An arginine on one of the target's helices was the landmark of this site, with a cysteine and a leucine a turn away on either side, and short strands and loops alongside. The target was dihydroneopterin aldolase from Methanopyrus kandleri, and the binder was an 80-residue helical minibinder.

The target's sequence was: MKYFKRLSDRERAIFEAGITLGAIYHQFCGTPVSPGTAEEVAKCIERAALLQPCVIDARVEVDVSSEDTDNYGGYTEVSGRNLRVTIVTRCGEWEAVGKLEFIEELNYPLMWVEEIRRVEQ

The starting binder's sequence was: SGAYYYAQLASLLRIIAANSGKMSAETFAEAVMALVNAFAERSKDVRRQSRRIAEKAIRGEATAEEVVEEILEVYGRYRQ

A model of the two together, with the target as the first chain:
Amino acid sequence: MKYFKRLSDRERAIFEAGITLGAIYHQFCGTPVSPGTAEEVAKCIERAALLQPCVIDARVEVDVSSEDTDNYGGYTEVSGRNLRVTIVTRCGEWEAVGKLEFIEELNYPLMWVEEIRRVEQ
Amino acid sequence: SGAYYYAQLASLLRIIAANSGKMSAETFAEAVMALVNAFAERSKDVRRQSRRIAEKAIRGEATAEEVVEEILEVYGRYRQ
Repeated sequence: MKYFKRLSDRERAIFEAGITLGAIYHQFCGTPVSPGTAEEVAKCIERAALLQPCVIDARVEVDVSSEDTDNYGGYTEVSGRNLRVTIVTRCGEWEAVGKLEFIEELNYPLMWVEEIRRVEQ
Repeated sequence: SGAYYYAQLASLLRIIAANSGKMSAETFAEAVMALVNAFAERSKDVRRQSRRIAEKAIRGEATAEEVVEEILEVYGRYRQ
């Protein structure tokens, strides 16, 4: 593919994991959620991630407690504080595992590549 | 505000519709309703109308794009 000729399969798997995490975060933050809808919203995010190139698995949690939902509202929004994502991409014989999680000591919803591995075809 | 939620729902639904060829009609309808259930949790009427609209895709009676735009009309009236 001419647009990725500068990348090995390993490098492309890493790139696609990163861009998918960023896309999910920016597309879904602000979505209203409650304890009653969080699970199906999380599954929707998983489905959306699987539409991206090279993505072969997506696991999403949206952590909404009753204390996060104001007595007046009963809901909150998807945010960096309540979103946890694991993405697996595969390009050729290479897989990358990307993570998004709020890291308390950094006060930041960090995105990183946790693992890069060679797999059989 | 209701304008924010309308714009965000519209953006998400249109992304799903643009990629509907990569999923079954049932998977498409489930993804659509997950978002409608979240954005319209407090209106059974919007959720009920939207489910009827989404089922048109399962029956082959409307395209994914037609379903999304019809649901957005229902949601837009709710958010006025």

Every structure and every effect on binding here came from a computer prediction, and none was measured. Each design was compared with the baseline, meaning the best binder up to that point.

The first design made the swap Glu30Phe in the binder's second helix, where the glutamate had formed a salt bridge with that arginine, target Arg47. It scored far below the baseline. The binder could no longer be placed reliably, probably because a neutral ring could not replace the charge pairing.

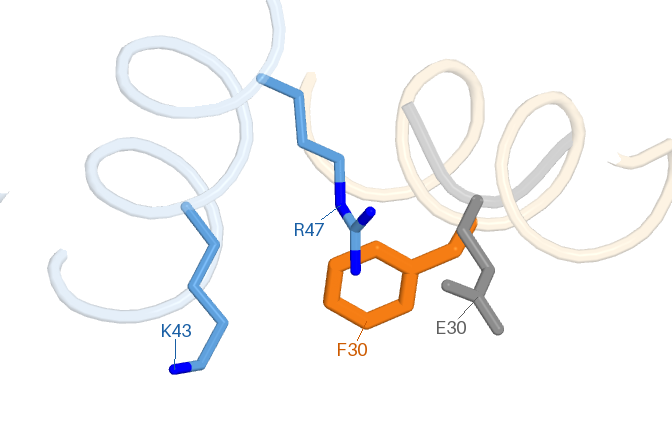
Glu30Phe is shown near target Lys43 and Arg47, with the old side chain gray, the new one orange and target residues blue. Throughout, dashed lines are the polar contacts of just the one model drawn; a bond that most other predictions lack is treated as absent in the text.

Next came Gln8Lys with Glu41Pro. Gln8, in the first helix, had lain against target Gly30 and hydrogen-bonded to Thr31 and the Cys29 backbone. Glu41, in a loop, had hydrogen-bonded to target Ser34 and touched Thr37. The pair was predicted to impair binding. Lys8 bonded to the target backbone at Gln27 and Cys29, whereas Pro41 made no lasting contact. Proline's inability to keep the Ser34 bond was a plausible cause, though this design did not separate the swaps.

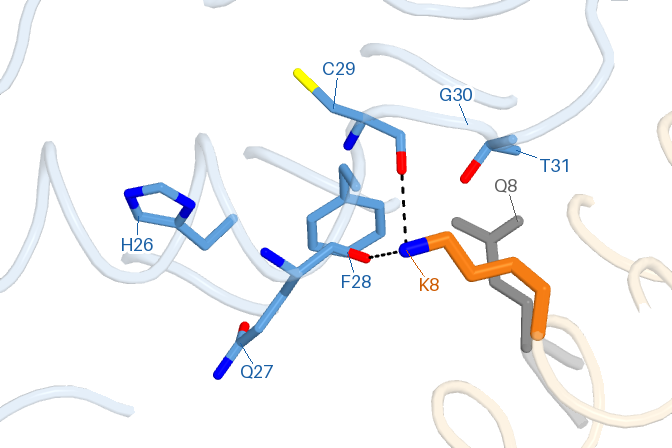
Gln8Lys is shown beside the target stretch from His26 to Thr31.

Ala38His and Phe39Val changed neighbors in the second helix. Ala38 had grazed target Pro32, Thr37 and Val41, and Phe39 had rested on Thr31 and Pro32. The result was a large predicted loss, with no dependable bound arrangement. Crowding by histidine, loss of the aromatic ring, or both could have been responsible.

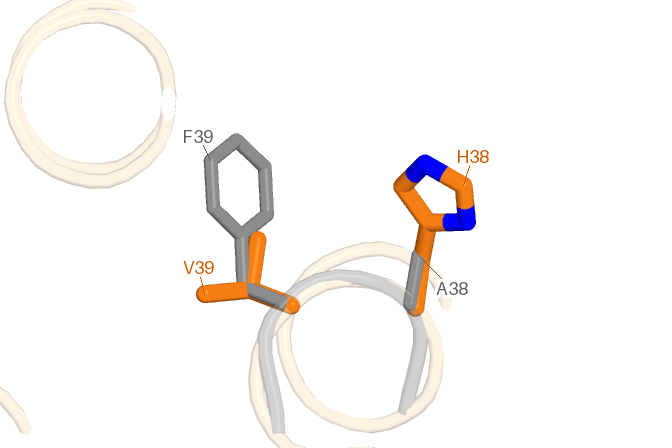
Ala38His and Phe39Val are shown with the old binder overlaid on the new pose.

In the first helix, Leu12Gln was paired with Asn19Ala. Leu12 had sat against target Gln27 and Phe28, and Asn19 against Leu51. This design scored about level with the baseline and was not kept. Gln12 still met target Phe28 and added hydrogen bonds to Thr31 and the Gln27 backbone, while Ala19 still reached Leu51. Binder Gln8 lost its own bond to Thr31, so gains and losses may have cancelled.

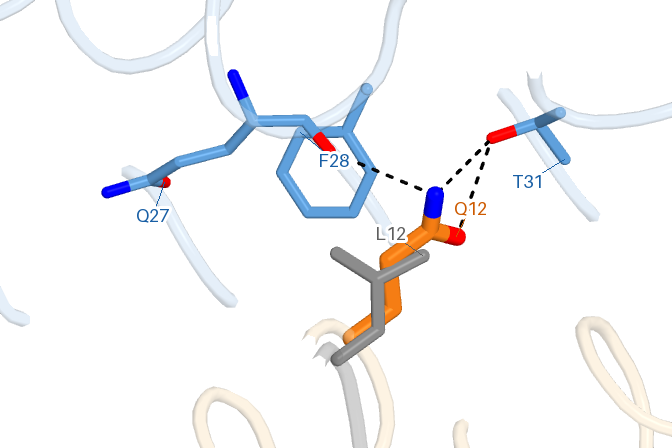
Leu12Gln is shown with target Gln27, Phe28 and Thr31.

Arg42Asn shortened a binder loop residue that had touched target Gly73 and hydrogen-bonded to its backbone. It probably came out behind in the prediction. Asparagine held no consistent contact, perhaps because it lacked the reach.

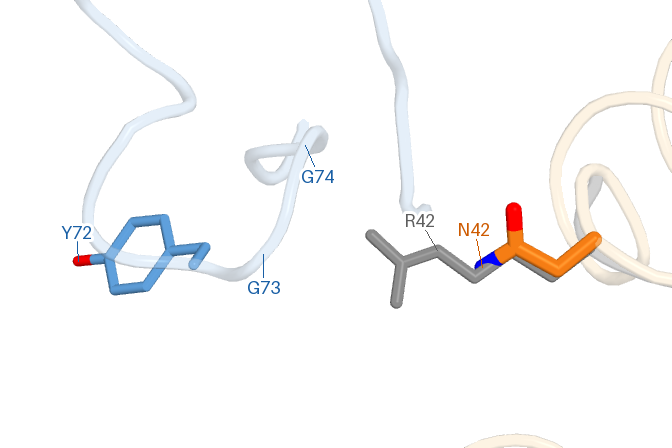
Arg42Asn is shown near target Tyr72, Gly73 and Gly74.

Leu35Phe enlarged a second-helix residue that had leaned on target Cys44. It was predicted to impair binding severely. The ring kept Cys44 and also reached target Phe28, but binder Lys22 and Met23 came away from target Leu51. The extra bulk may have shifted how the binder sat.

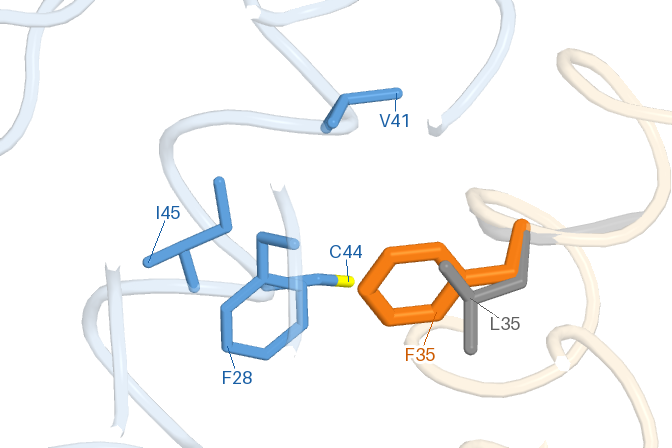
Leu35Phe is shown among target Phe28, Val41, Cys44 and Ile45.

Still on the starting sequence, the next design combined Gln8Lys with Asn19Gln. Gln8 had contacted target Cys29, Gly30 and Thr31, and Asn19 had touched Leu51. It scored slightly above the baseline, and both swaps were carried forward. Lys8 traded the Thr31 hydrogen bond for one to the Gln27 backbone, and Gln19 stayed against Leu51. Lysine's amino group suits backbone carbonyls and glutamine reaches further than asparagine, so either could have contributed.

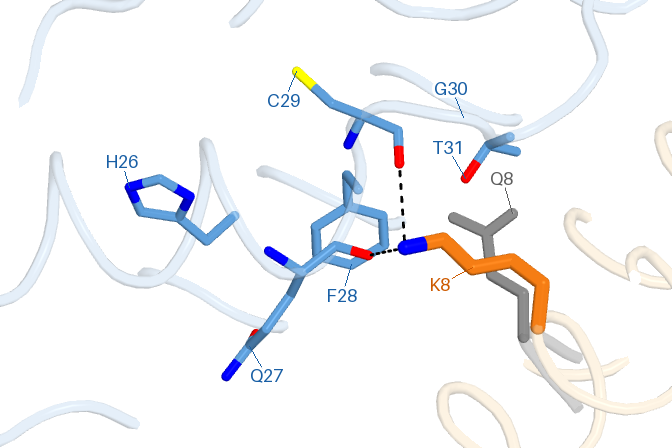
Gln8Lys is shown with target residues including Gln27, Cys29, Gly30 and Thr31.

Leu12Ala then trimmed the first-helix side chain that had covered target Gln27 and Phe28. The predicted loss was large. Alanine only brushed Gln27 and missed Phe28. Since glutamine had been tolerated here in a paired swap, the position seemed to need length more than strict hydrophobicity.

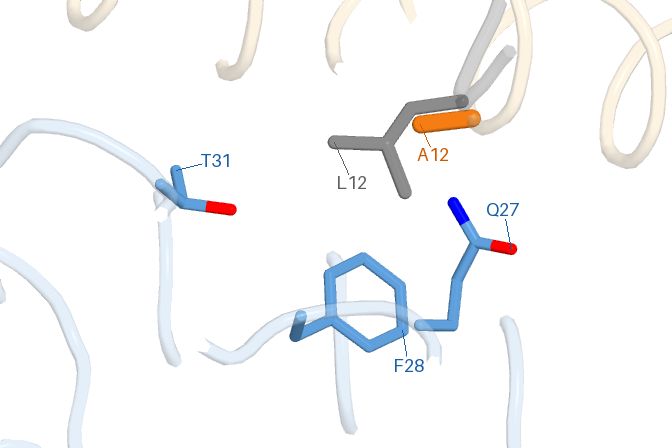
Leu12Ala is shown with target Gln27, Phe28 and Thr31.

One turn along, Ile15Asn replaced another residue that had pressed on target Gln27. This design came out ahead in the prediction and became the baseline. Asn15 hardly touched Gln27 in this structure, so the contacts did not explain the gain. A small amide may simply have been a better neighbor for a polar glutamine.

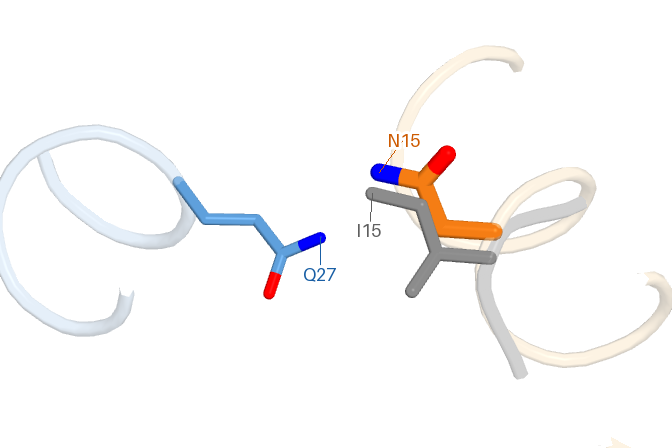
Ile15Asn is shown beside target Gln27.

Phe39Val, now alone, removed the ring that had rested on target Thr31 and Pro32. It scored far below the baseline, and no trustworthy placement emerged. This swap was therefore damaging even without Ala38His, presumably because valine could not cover the proline as a flat ring could.

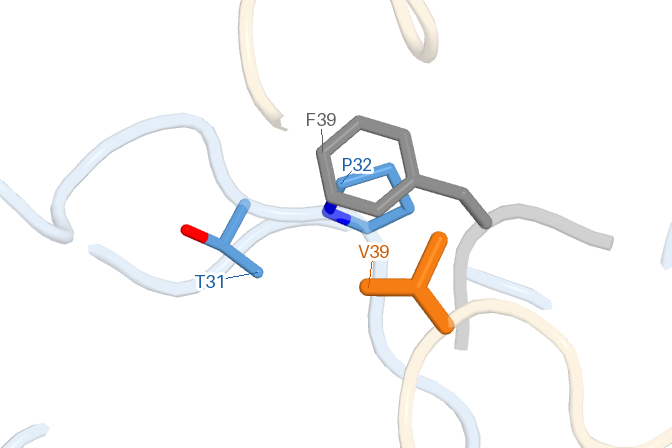
Phe39Val is shown with target Thr31 and Pro32.

Phe39Trp offered the same two target residues a bigger ring. It came out far behind in the prediction. Tryptophan still contacted both, so the contacts gave little explanation. With smaller and larger replacements both disfavored, the spot appeared to fit phenylalanine's particular shape.

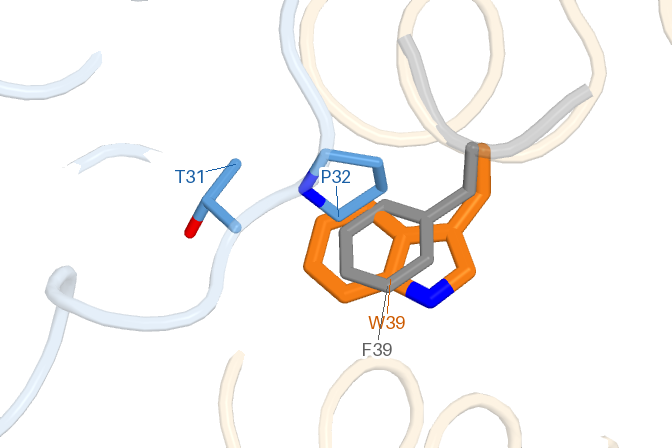
Phe39Trp is shown with target Thr31 and Pro32.

Gln19Ala and Glu41Ile came together. In this baseline, Gln19 had touched target Leu51 and hydrogen-bonded to Gln52, while Glu41 had bonded to Ser34 and touched Thr37. The design was predicted to impair binding. Ala19 only skimmed Leu51, and Ile41 only skimmed Ser34 and Thr37. Neither side chain could hydrogen-bond, which was a likely cause, though their shares remained unknown.

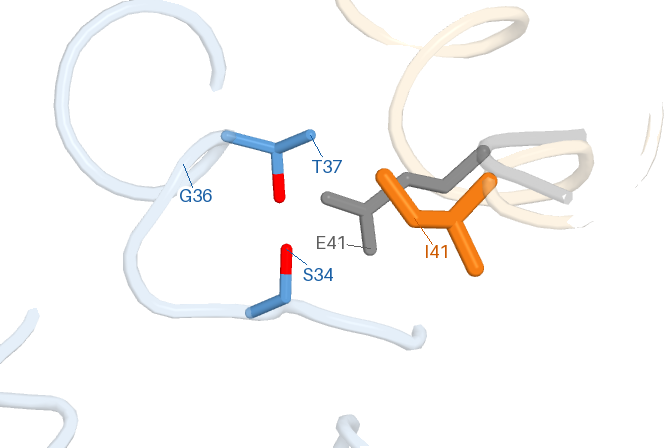
Glu41Ile is shown near target Ser34, Gly36 and Thr37.

Ala31Met lengthened a second-helix residue that had scarcely reached target Cys44. It brought a predicted gain and was carried forward. Methionine lay across target Cys44, Arg47 and Ala48, suggesting that its flexible, nonpolar chain filled space alanine had left empty.

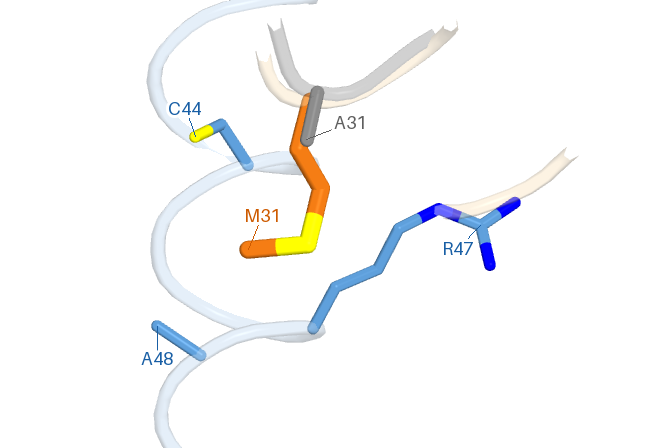
Ala31Met is shown with target Cys44, Arg47 and Ala48.

Lys8Gln restored the starting residue where lysine had bonded to the target backbone at Gln27 and Cys29 and touched Gly30. Predicted binding was essentially unchanged, and the baseline kept lysine. Glutamine retained the Cys29 and Gly30 contacts, so the charge and the extra bond apparently mattered little.

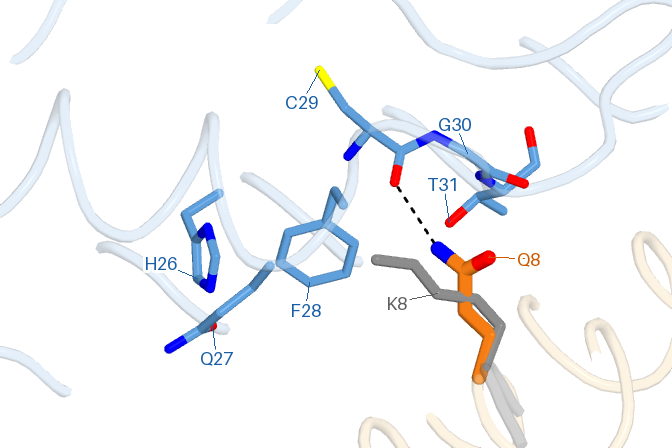
Lys8Gln is shown beside the target stretch from His26 to Thr31.

The best design overall carried Gln8Lys, Ile15Asn, Asn19Gln and Ala31Met. It scored far above the start and had a confidently predicted interface, in which Asn15 hydrogen-bonded to target Gln27.

Its sequence was: SGAYYYAKLASLLRNIAAQSGKMSAETFAEMVMALVNAFAERSKDVRRQSRRIAEKAIRGEATAEEVVEEILEVYGRYRQ

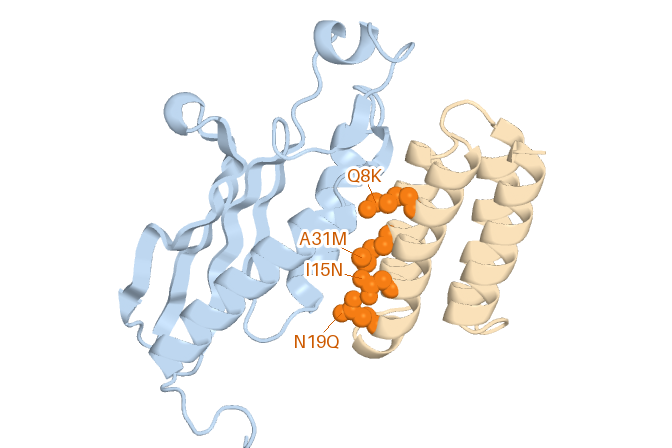
The final complex is shown with the target pale blue, the binder pale orange and the side chains that differ from the start as orange spheres.

So what did this target want from a binder? On the second helix, the predictions favored glutamate at 30 facing target Arg47, methionine at 31 and leucine at 35 around Cys44, and phenylalanine at 39 over Thr31 and Pro32. On the first, they favored a side chain at 12 long enough to reach target Phe28, a small amide at 15, either lysine or glutamine at 8, and possibly glutamine at 19. In the loop, they leaned more tentatively toward the hydrogen bonds of Glu41 and Arg42. The things to avoid, by these predictions, were phenylalanine at 30 or 35, alanine at 12, and either valine or tryptophan at 39.